Side-chain chemistry at a nanobody interface with a BRCT domain

How can a binder cover hydrophobic side chains while satisfying the polar groups scattered among them? This site poses that problem across strands, helices and loops. It belongs to the BRCT domain of DNA ligase from Buchnera aphidicola subsp. Baizongia pistaciae, and the binder is a nanobody.

Target sequence: DNNNTLFRKKIVFSGSFSNFSRSKIIELSKKLGIIVVSSVSKSVDYIIIGKKPGRKLIKAKKFSIPGIYEKEFLNIINVYL

Starting nanobody: EVQLVESGGGLVQPGGSLRLSCAASGRISFILSMAWYRQAPGKGRELVAGIQGSGNPRYADSVKGRFTISRDNAKNTLYLQMNSLRPEDTAVYYCAALVLVPAESPGAFRFFHMYWGQGTLVTVSS

Predicted structure:
Amino acid sequence: DNNNTLFRKKIVFSGSFSNFSRSKIIELSKKLGIIVVSSVSKSVDYIIIGKKPGRKLIKAKKFSIPGIYEKEFLNIINVYL
Amino acid sequence: EVQLVESGGGLVQPGGSLRLSCAASGRISFILSMAWYRQAPGKGRELVAGIQGSGNPRYADSVKGRFTISRDNAKNTLYLQMNSLRPEDTAVYYCAALVLVPAESPGAFRFFHMYWGQGTLVTVSS
Repeated sequence: DNNNTLFRKKIVFSGSFSNFSRSKIIELSKKLGIIVVSSVSKSVDYIIIGKKPGRKLIKAKKFSIPGIYEKEFLNIINVYL
Repeated sequence: EVQLVESGGGLVQPGGSLRLSCAASGRISFILSMAWYRQAPGKGRELVAGIQGSGNPRYADSVKGRFTISRDNAKNTLYLQMNSLRPEDTAVYYCAALVLVPAESPGAFRFFHMYWGQGTLVTVSS
């Protein structure tokens, strides 16, 4: 349950994923012990970036929250690739 | 600036063993994951084994039970122990790492990026 590098990290999604609906990727993330939040704050560890990210990415940049693109995120969680 | 340097490749007979190493160096804030890929002549690059954070590995089906990936986080070094080698394991083996580099200026936005080594050749032939 803590066997991935994002265990207990707080993430926020911005944009759409090519292979998963928003609800599905959130579900998978939560099963892996990742804390998924809906809005950007200074406490967020990473922003996960899909296609056409919106204002969340802009806010993440203001807080210097590092980004992980969709492809790398899916590779990290080792899920259904 | 970030460099991944593989070593340990060579010529070995079927059934033999090799141990590959990959040392990561340079301006590194954090390495989120590391993996070994391979590319046989005329084929695409494929995942062999990966390891994330605290060390829960994954393996391609073709190498399960024969290869073992491990990581020394203190040395930023990735290893691949390859046992029971077969001719179809012949390939150039590449180390890859998902790395966050230090910001170029205070507060600059950063992304994790994938970095690749130059590769080390493994030849399995009698």

Numbering is sequential along each chain and follows no antibody scheme. Every structure and outcome here is a computed prediction, with no laboratory measurement behind it. Each step is compared with the working design, the best variant so far.

What does F112M do in CDR3, where Phe112 rests against target Tyr46, Pro66 and Ile68 and shares a backbone hydrogen bond with Gly67? The variant is predicted to bind worse. Methionine keeps all but the Pro66 contact, yet the pose shifts, and binder Leu32 and Gln52 lose target Ile76. The ring probably helps set the nanobody's orientation.

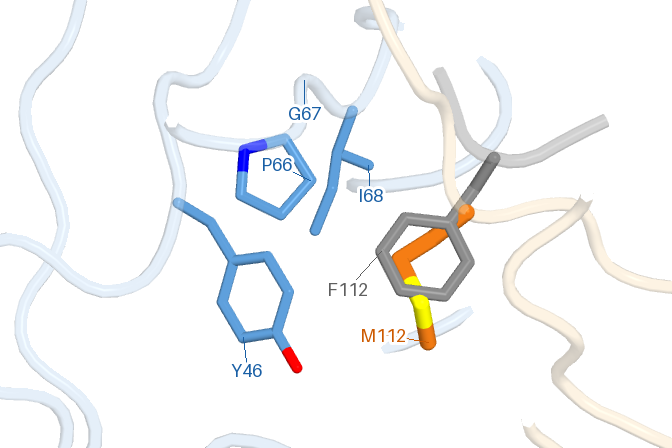
F112M beside target Tyr46, Pro66, Gly67 and Ile68, with the old side chain gray, the new one orange and target residues blue. Throughout, dashed lines are the polar contacts of just the one model drawn; some don't hold up in repeat predictions, and the text doesn't count them.

What about F112D/M114V, which replaces that ring along with Met114, a residue grazing target Glu72 and Asn75? It comes out far behind in the prediction, with no reliable pose. Placing a charge against hydrophobic surface is a likely cost, though the two substitutions are not separated.

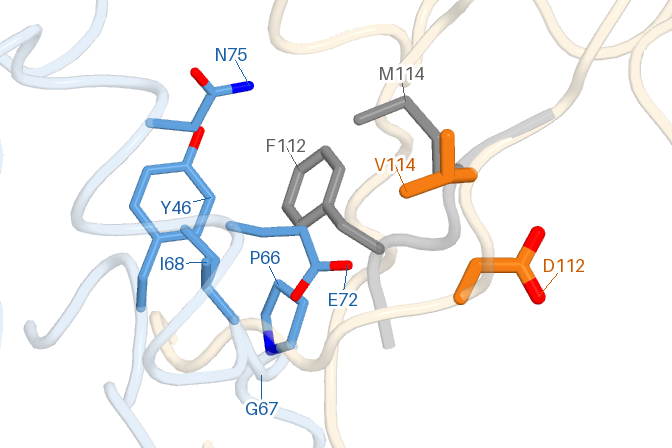
F112D/M114V laid onto the earlier pose, near target Tyr46, Pro66, Ile68, Glu72 and Asn75.

Phe109 in CDR3 lies against target Ile47, Leu57, Ala60, Lys61 and Ile65, so how does F109W fare? It is predicted to boost binding and enters the working design. Tryptophan retains target Leu57 and Lys61, reaches Ile49, Gly67 and Tyr69, and hydrogen-bonds to the Ile65 backbone. Indole probably suits this patch because it combines a broad face with an NH donor that phenylalanine lacks.

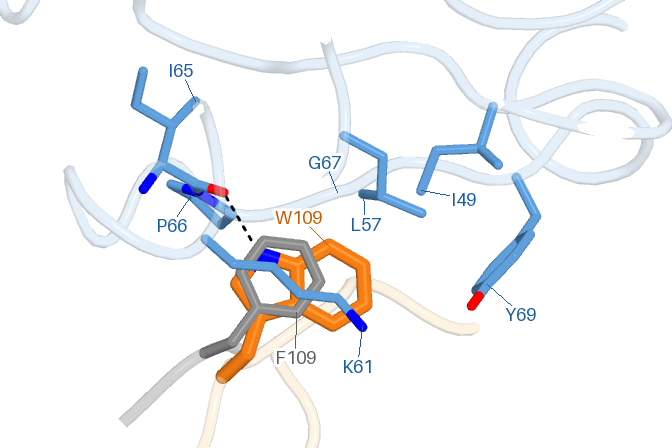
F109W among target Ile49, Leu57, Lys61, Ile65, Gly67 and Tyr69.

Does R110M matter, given that binder Arg110 meets target Gly67 backbone to backbone? The variant is a far poorer predicted binder. The hydrogen bond survives with methionine, so the contacts do not explain the loss.

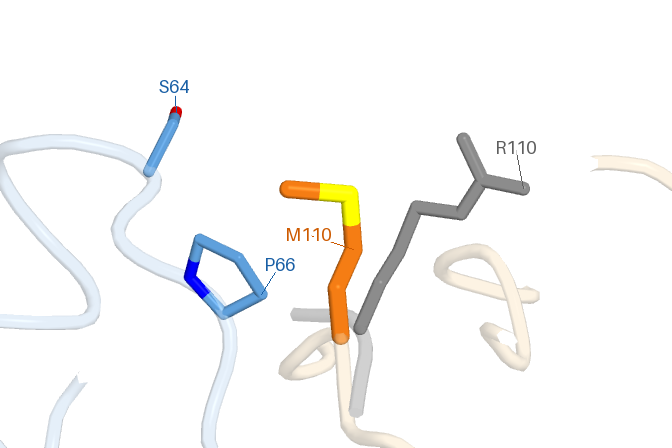
R110M near target Ser64 and Pro66.

What follows from L100W, which enlarges a CDR3 leucine touching target Pro66? This is predicted to be very harmful, and no dependable pose emerges. There may be too little room for an indole here.

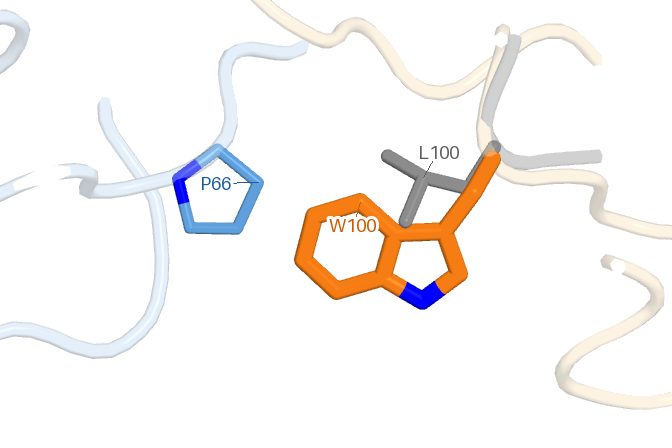
L100W beside target Pro66.

Ser33 in CDR1 has no consistent target partner, so what does S33L change? It comes out ahead in the prediction and is carried forward. Leucine settles against target Ile76 and Val79, while binder Gln52 and the Leu32 backbone gain hydrogen bonds to target Thr5. Covering this hydrophobic helix surface is the likely benefit.

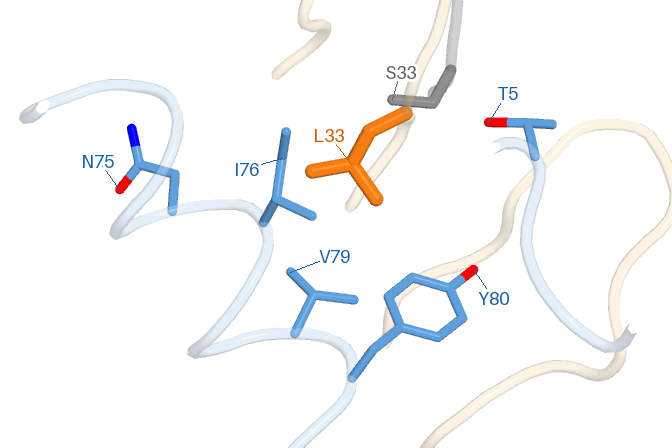
S33L near target Thr5, Ile76, Val79 and Tyr80.

How does L33M/Q52H compare, replacing that leucine and the CDR2 glutamine bonded to target Thr5 and Tyr80? Predicted binding is about level, and the working design stands. Methionine covers target Asn75, Ile76 and Val79, while histidine touches Asn4 and Tyr80 without the glutamine's hydrogen bonds. Methionine seems able to fill leucine's role.

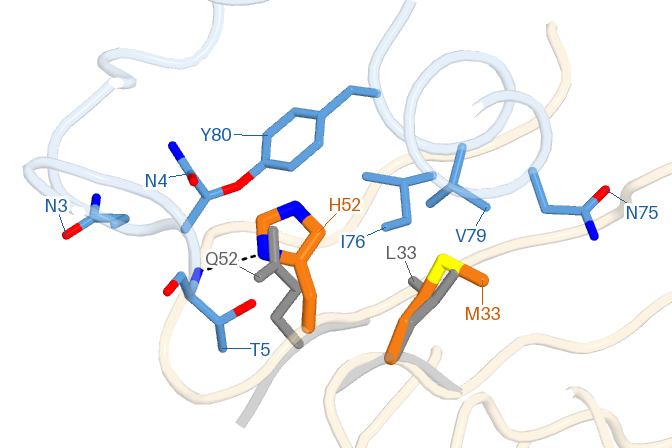
L33M/Q52H near target Asn4, Thr5, Asn75, Ile76, Val79 and Tyr80.

What happens with L32Y/L33K, where binder Leu32 contacts target Thr5 and Leu6, and binder Leu33 covers target Ile76 and Val79? The pair is predicted to bind far worse, and its placement is uncertain. Tyrosine's bulk, lysine's charge or both could be responsible.

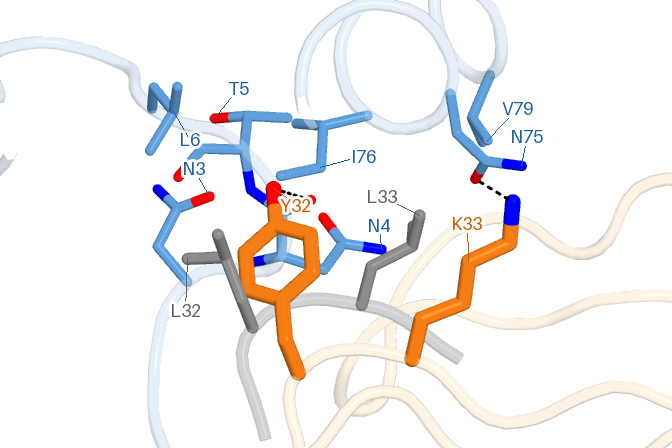
L32Y/L33K near target Thr5, Leu6, Ile76 and Val79.

Asn56 in CDR2 leans on target Asn3, so what is the effect of N56R? It is predicted to be harmless, without enough gain to be kept. Arginine bonds to target Tyr80 through its own backbone, an interaction that may depend little on the side chain.

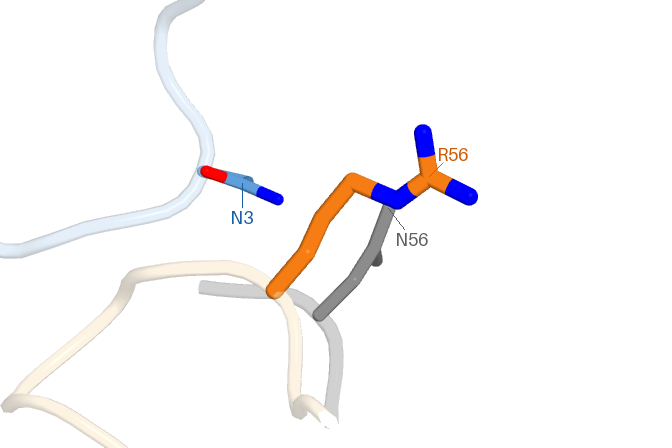
N56R beside target Asn3.

How does L33V/R58F fare, shortening the leucine on target Ile76 and Val79 and replacing a CDR2 arginine that touches target Tyr80 and bonds to its backbone? It is predicted to diminish binding. Valine now touches target Thr5, phenylalanine meets Val79 and Tyr80 without that bond, and binder Leu32 and Gln52 lose hydrogen bonds too. Either substitution could contribute.

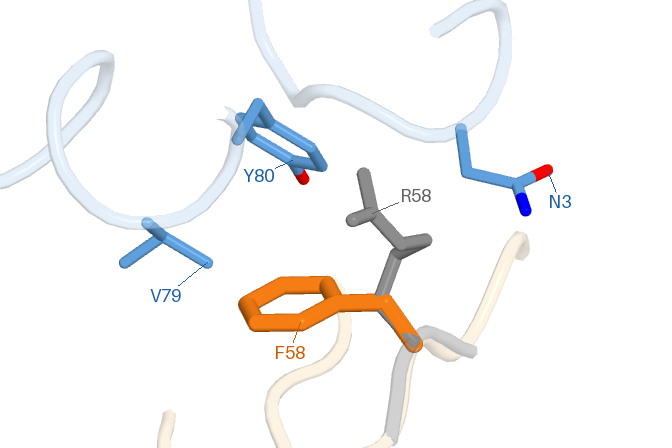
R58F, with the old binder laid onto the new pose, near target Asn3, Val79 and Tyr80.

What does L33V do alone to the contact with target Ile76 and Val79? It comes out behind in the prediction. Valine only brushes Ile76, suggesting that it is too short to span the patch.

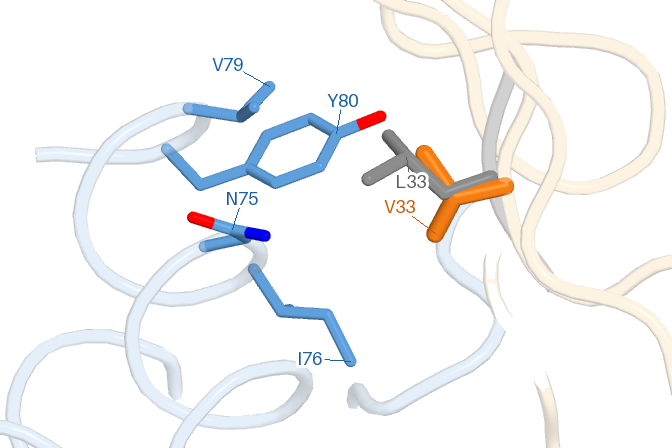
L33V near target Asn75, Ile76, Val79 and Tyr80.

And R58Y, which puts a phenol in place of the arginine on target Tyr80? This variant is a poorer predicted binder. Tyrosine rests on target Val79 instead, and hydrogen bonds from binder Leu32 and Gln52 disappear. Both aromatic replacements lose the bond to the Tyr80 backbone, so arginine's long, flexible donor may steady this region.

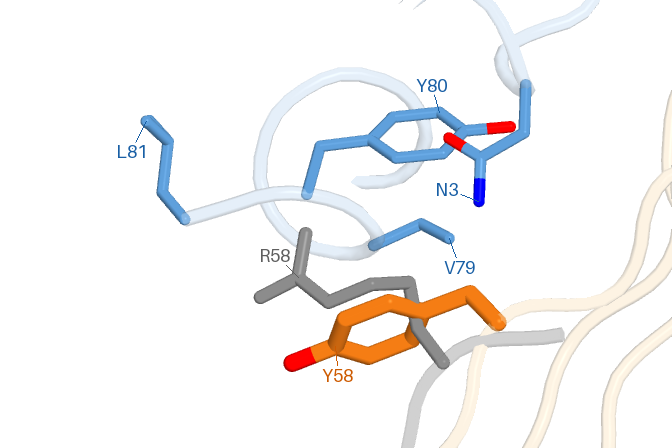
R58Y near target Asn3, Val79, Tyr80 and Leu81.

What if L33N offers target Ile76 and Val79 an amide of roughly leucine's size? The substitution is predicted to be harmful. Asparagine makes only glancing contact with them, probably because a polar group is a poor match for their hydrocarbon surfaces.

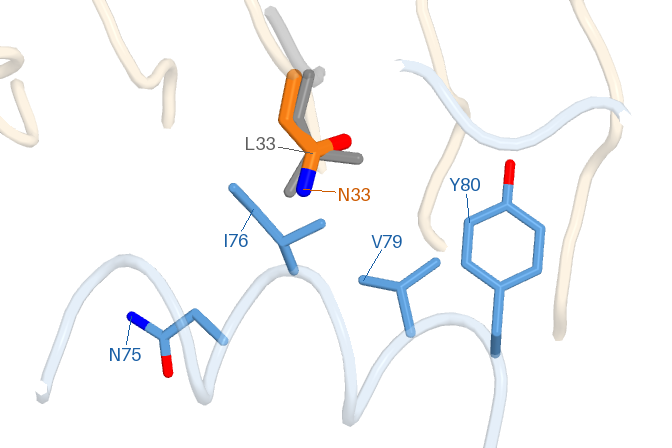
L33N near target Asn75, Ile76, Val79 and Tyr80.

How does the interface respond to Q52T, shortening the glutamine bonded to target Thr5 and Tyr80? Predicted binding hardly moves, and glutamine stays. Threonine loses those bonds but still touches Tyr80. New contacts may compensate, as binder Leu32 reaches target Ile76 and binder Ser54 bonds to the backbone of target Asn3.

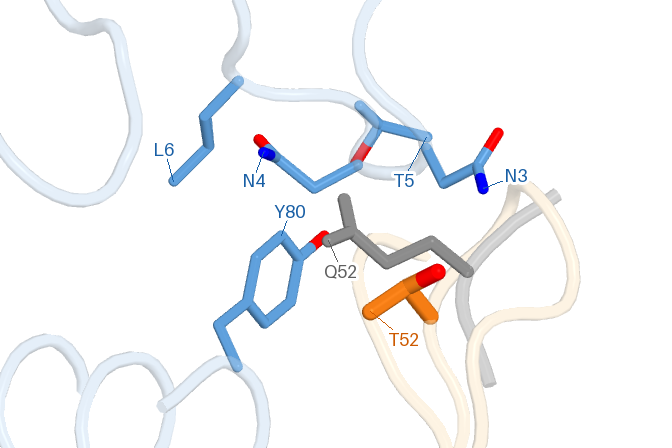
Q52T near target Asn3, Thr5, Leu6 and Tyr80.

What comes of L33I/G55H, changing the leucine on target Ile76 and Val79 and a CDR2 glycine that skims target Asn3 and Asn4? The prediction is essentially a tie, so neither is kept. Isoleucine covers the same hydrophobic pair, apparently substituting for leucine, while histidine finds no lasting partner.

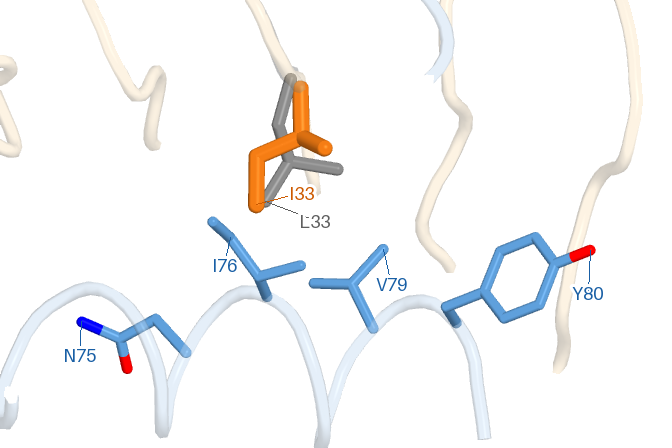
L33I near target Asn75, Ile76, Val79 and Tyr80.

How does F30M/G55S compare, altering that glycine and a CDR1 phenylalanine in faint contact with target Tyr46? It is predicted to bind better and becomes the working design. Methionine lies against target Asn4, and serine hydrogen-bonds to Asp1. Nearby, binder Leu32 gains packing and Gln52 bonds to the backbone of target Leu6, though some bonds to target Thr5 and Tyr80 go. A closer fit to the target's N-terminal loop may explain the gain, but neither substitution can take sole credit.

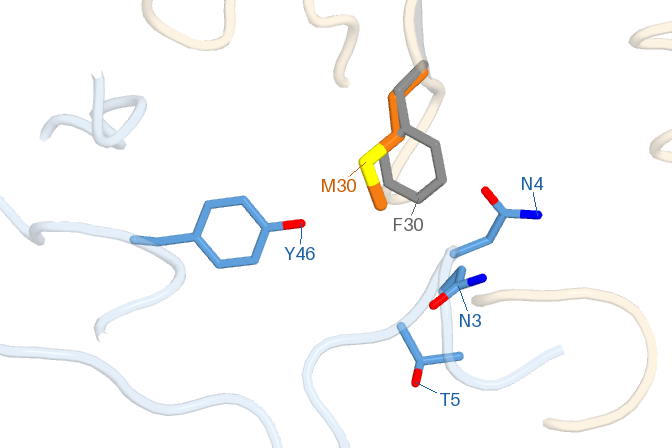
F30M near target Asn3, Asn4, Thr5 and Tyr46.

What does L33K/S54V do, replacing the leucine on target Ile76 and Val79 and a CDR2 serine bonded to target Asp1? It is predicted to diminish binding greatly. Lysine bonds to target Asn75 and touches Val79 but leaves Ile76, valine has no stable contact, and binder Leu32 loses target Leu6 and Ile76. The new hydrogen bonds apparently cannot repay the lost packing and Asp1 bonds, although each substitution's share is unknown.

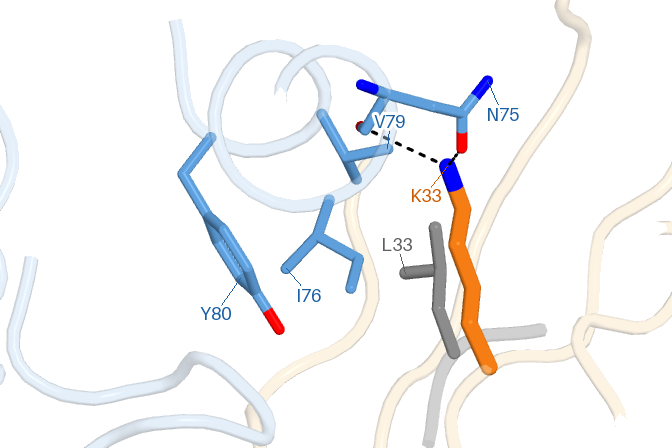
L33K near target Asn75, Ile76, Val79 and Tyr80.

The best design of the series carries F30M/S33L/G55S/F109W. It comes out far ahead of the start in the prediction, with a confidently modelled interface.

Its sequence: EVQLVESGGGLVQPGGSLRLSCAASGRISMILLMAWYRQAPGKGRELVAGIQGSSNPRYADSVKGRFTISRDNAKNTLYLQMNSLRPEDTAVYYCAALVLVPAESPGAWRFFHMYWGQGTLVTVSS

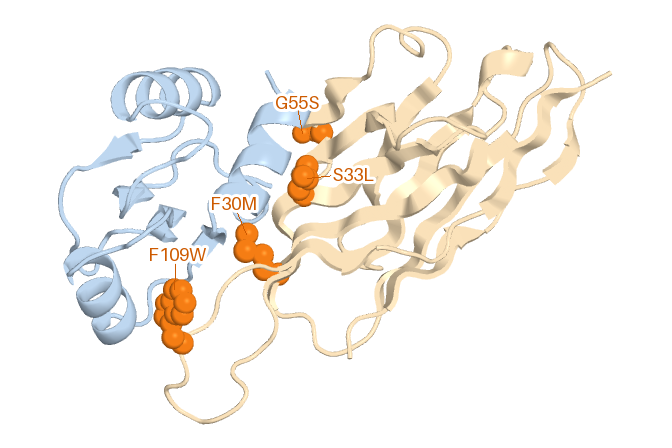
The final complex, with the target pale blue, the binder pale orange and side chains that differ from the start as orange spheres.

The predictions favor a CDR3 that pairs its backbone with target Gly67 and surrounds it with aromatic rings. Binder position 109 prefers tryptophan, which offers packing and a hydrogen bond, while 112 prefers phenylalanine against target Tyr46 and Ile68. On the helix, target Ile76 and Val79 call for a hydrophobic side chain with enough reach at binder position 33: leucine, with isoleucine and methionine comparable in paired substitutions. Binder Leu32 bridges that helix and the N-terminal loop, serines at 54 and 55 meet target Asp1, and binder Arg58 lies against target Tyr80. Binder positions 52 and 56 appear more tolerant.

In the binder, the predictions argue against short or polar residues at 33, tryptophan at 100, tyrosine at 58, and methionine in place of Arg110 or Phe112. Lysine at 33 and aspartate at 112 also look risky, though they appear only alongside other substitutions.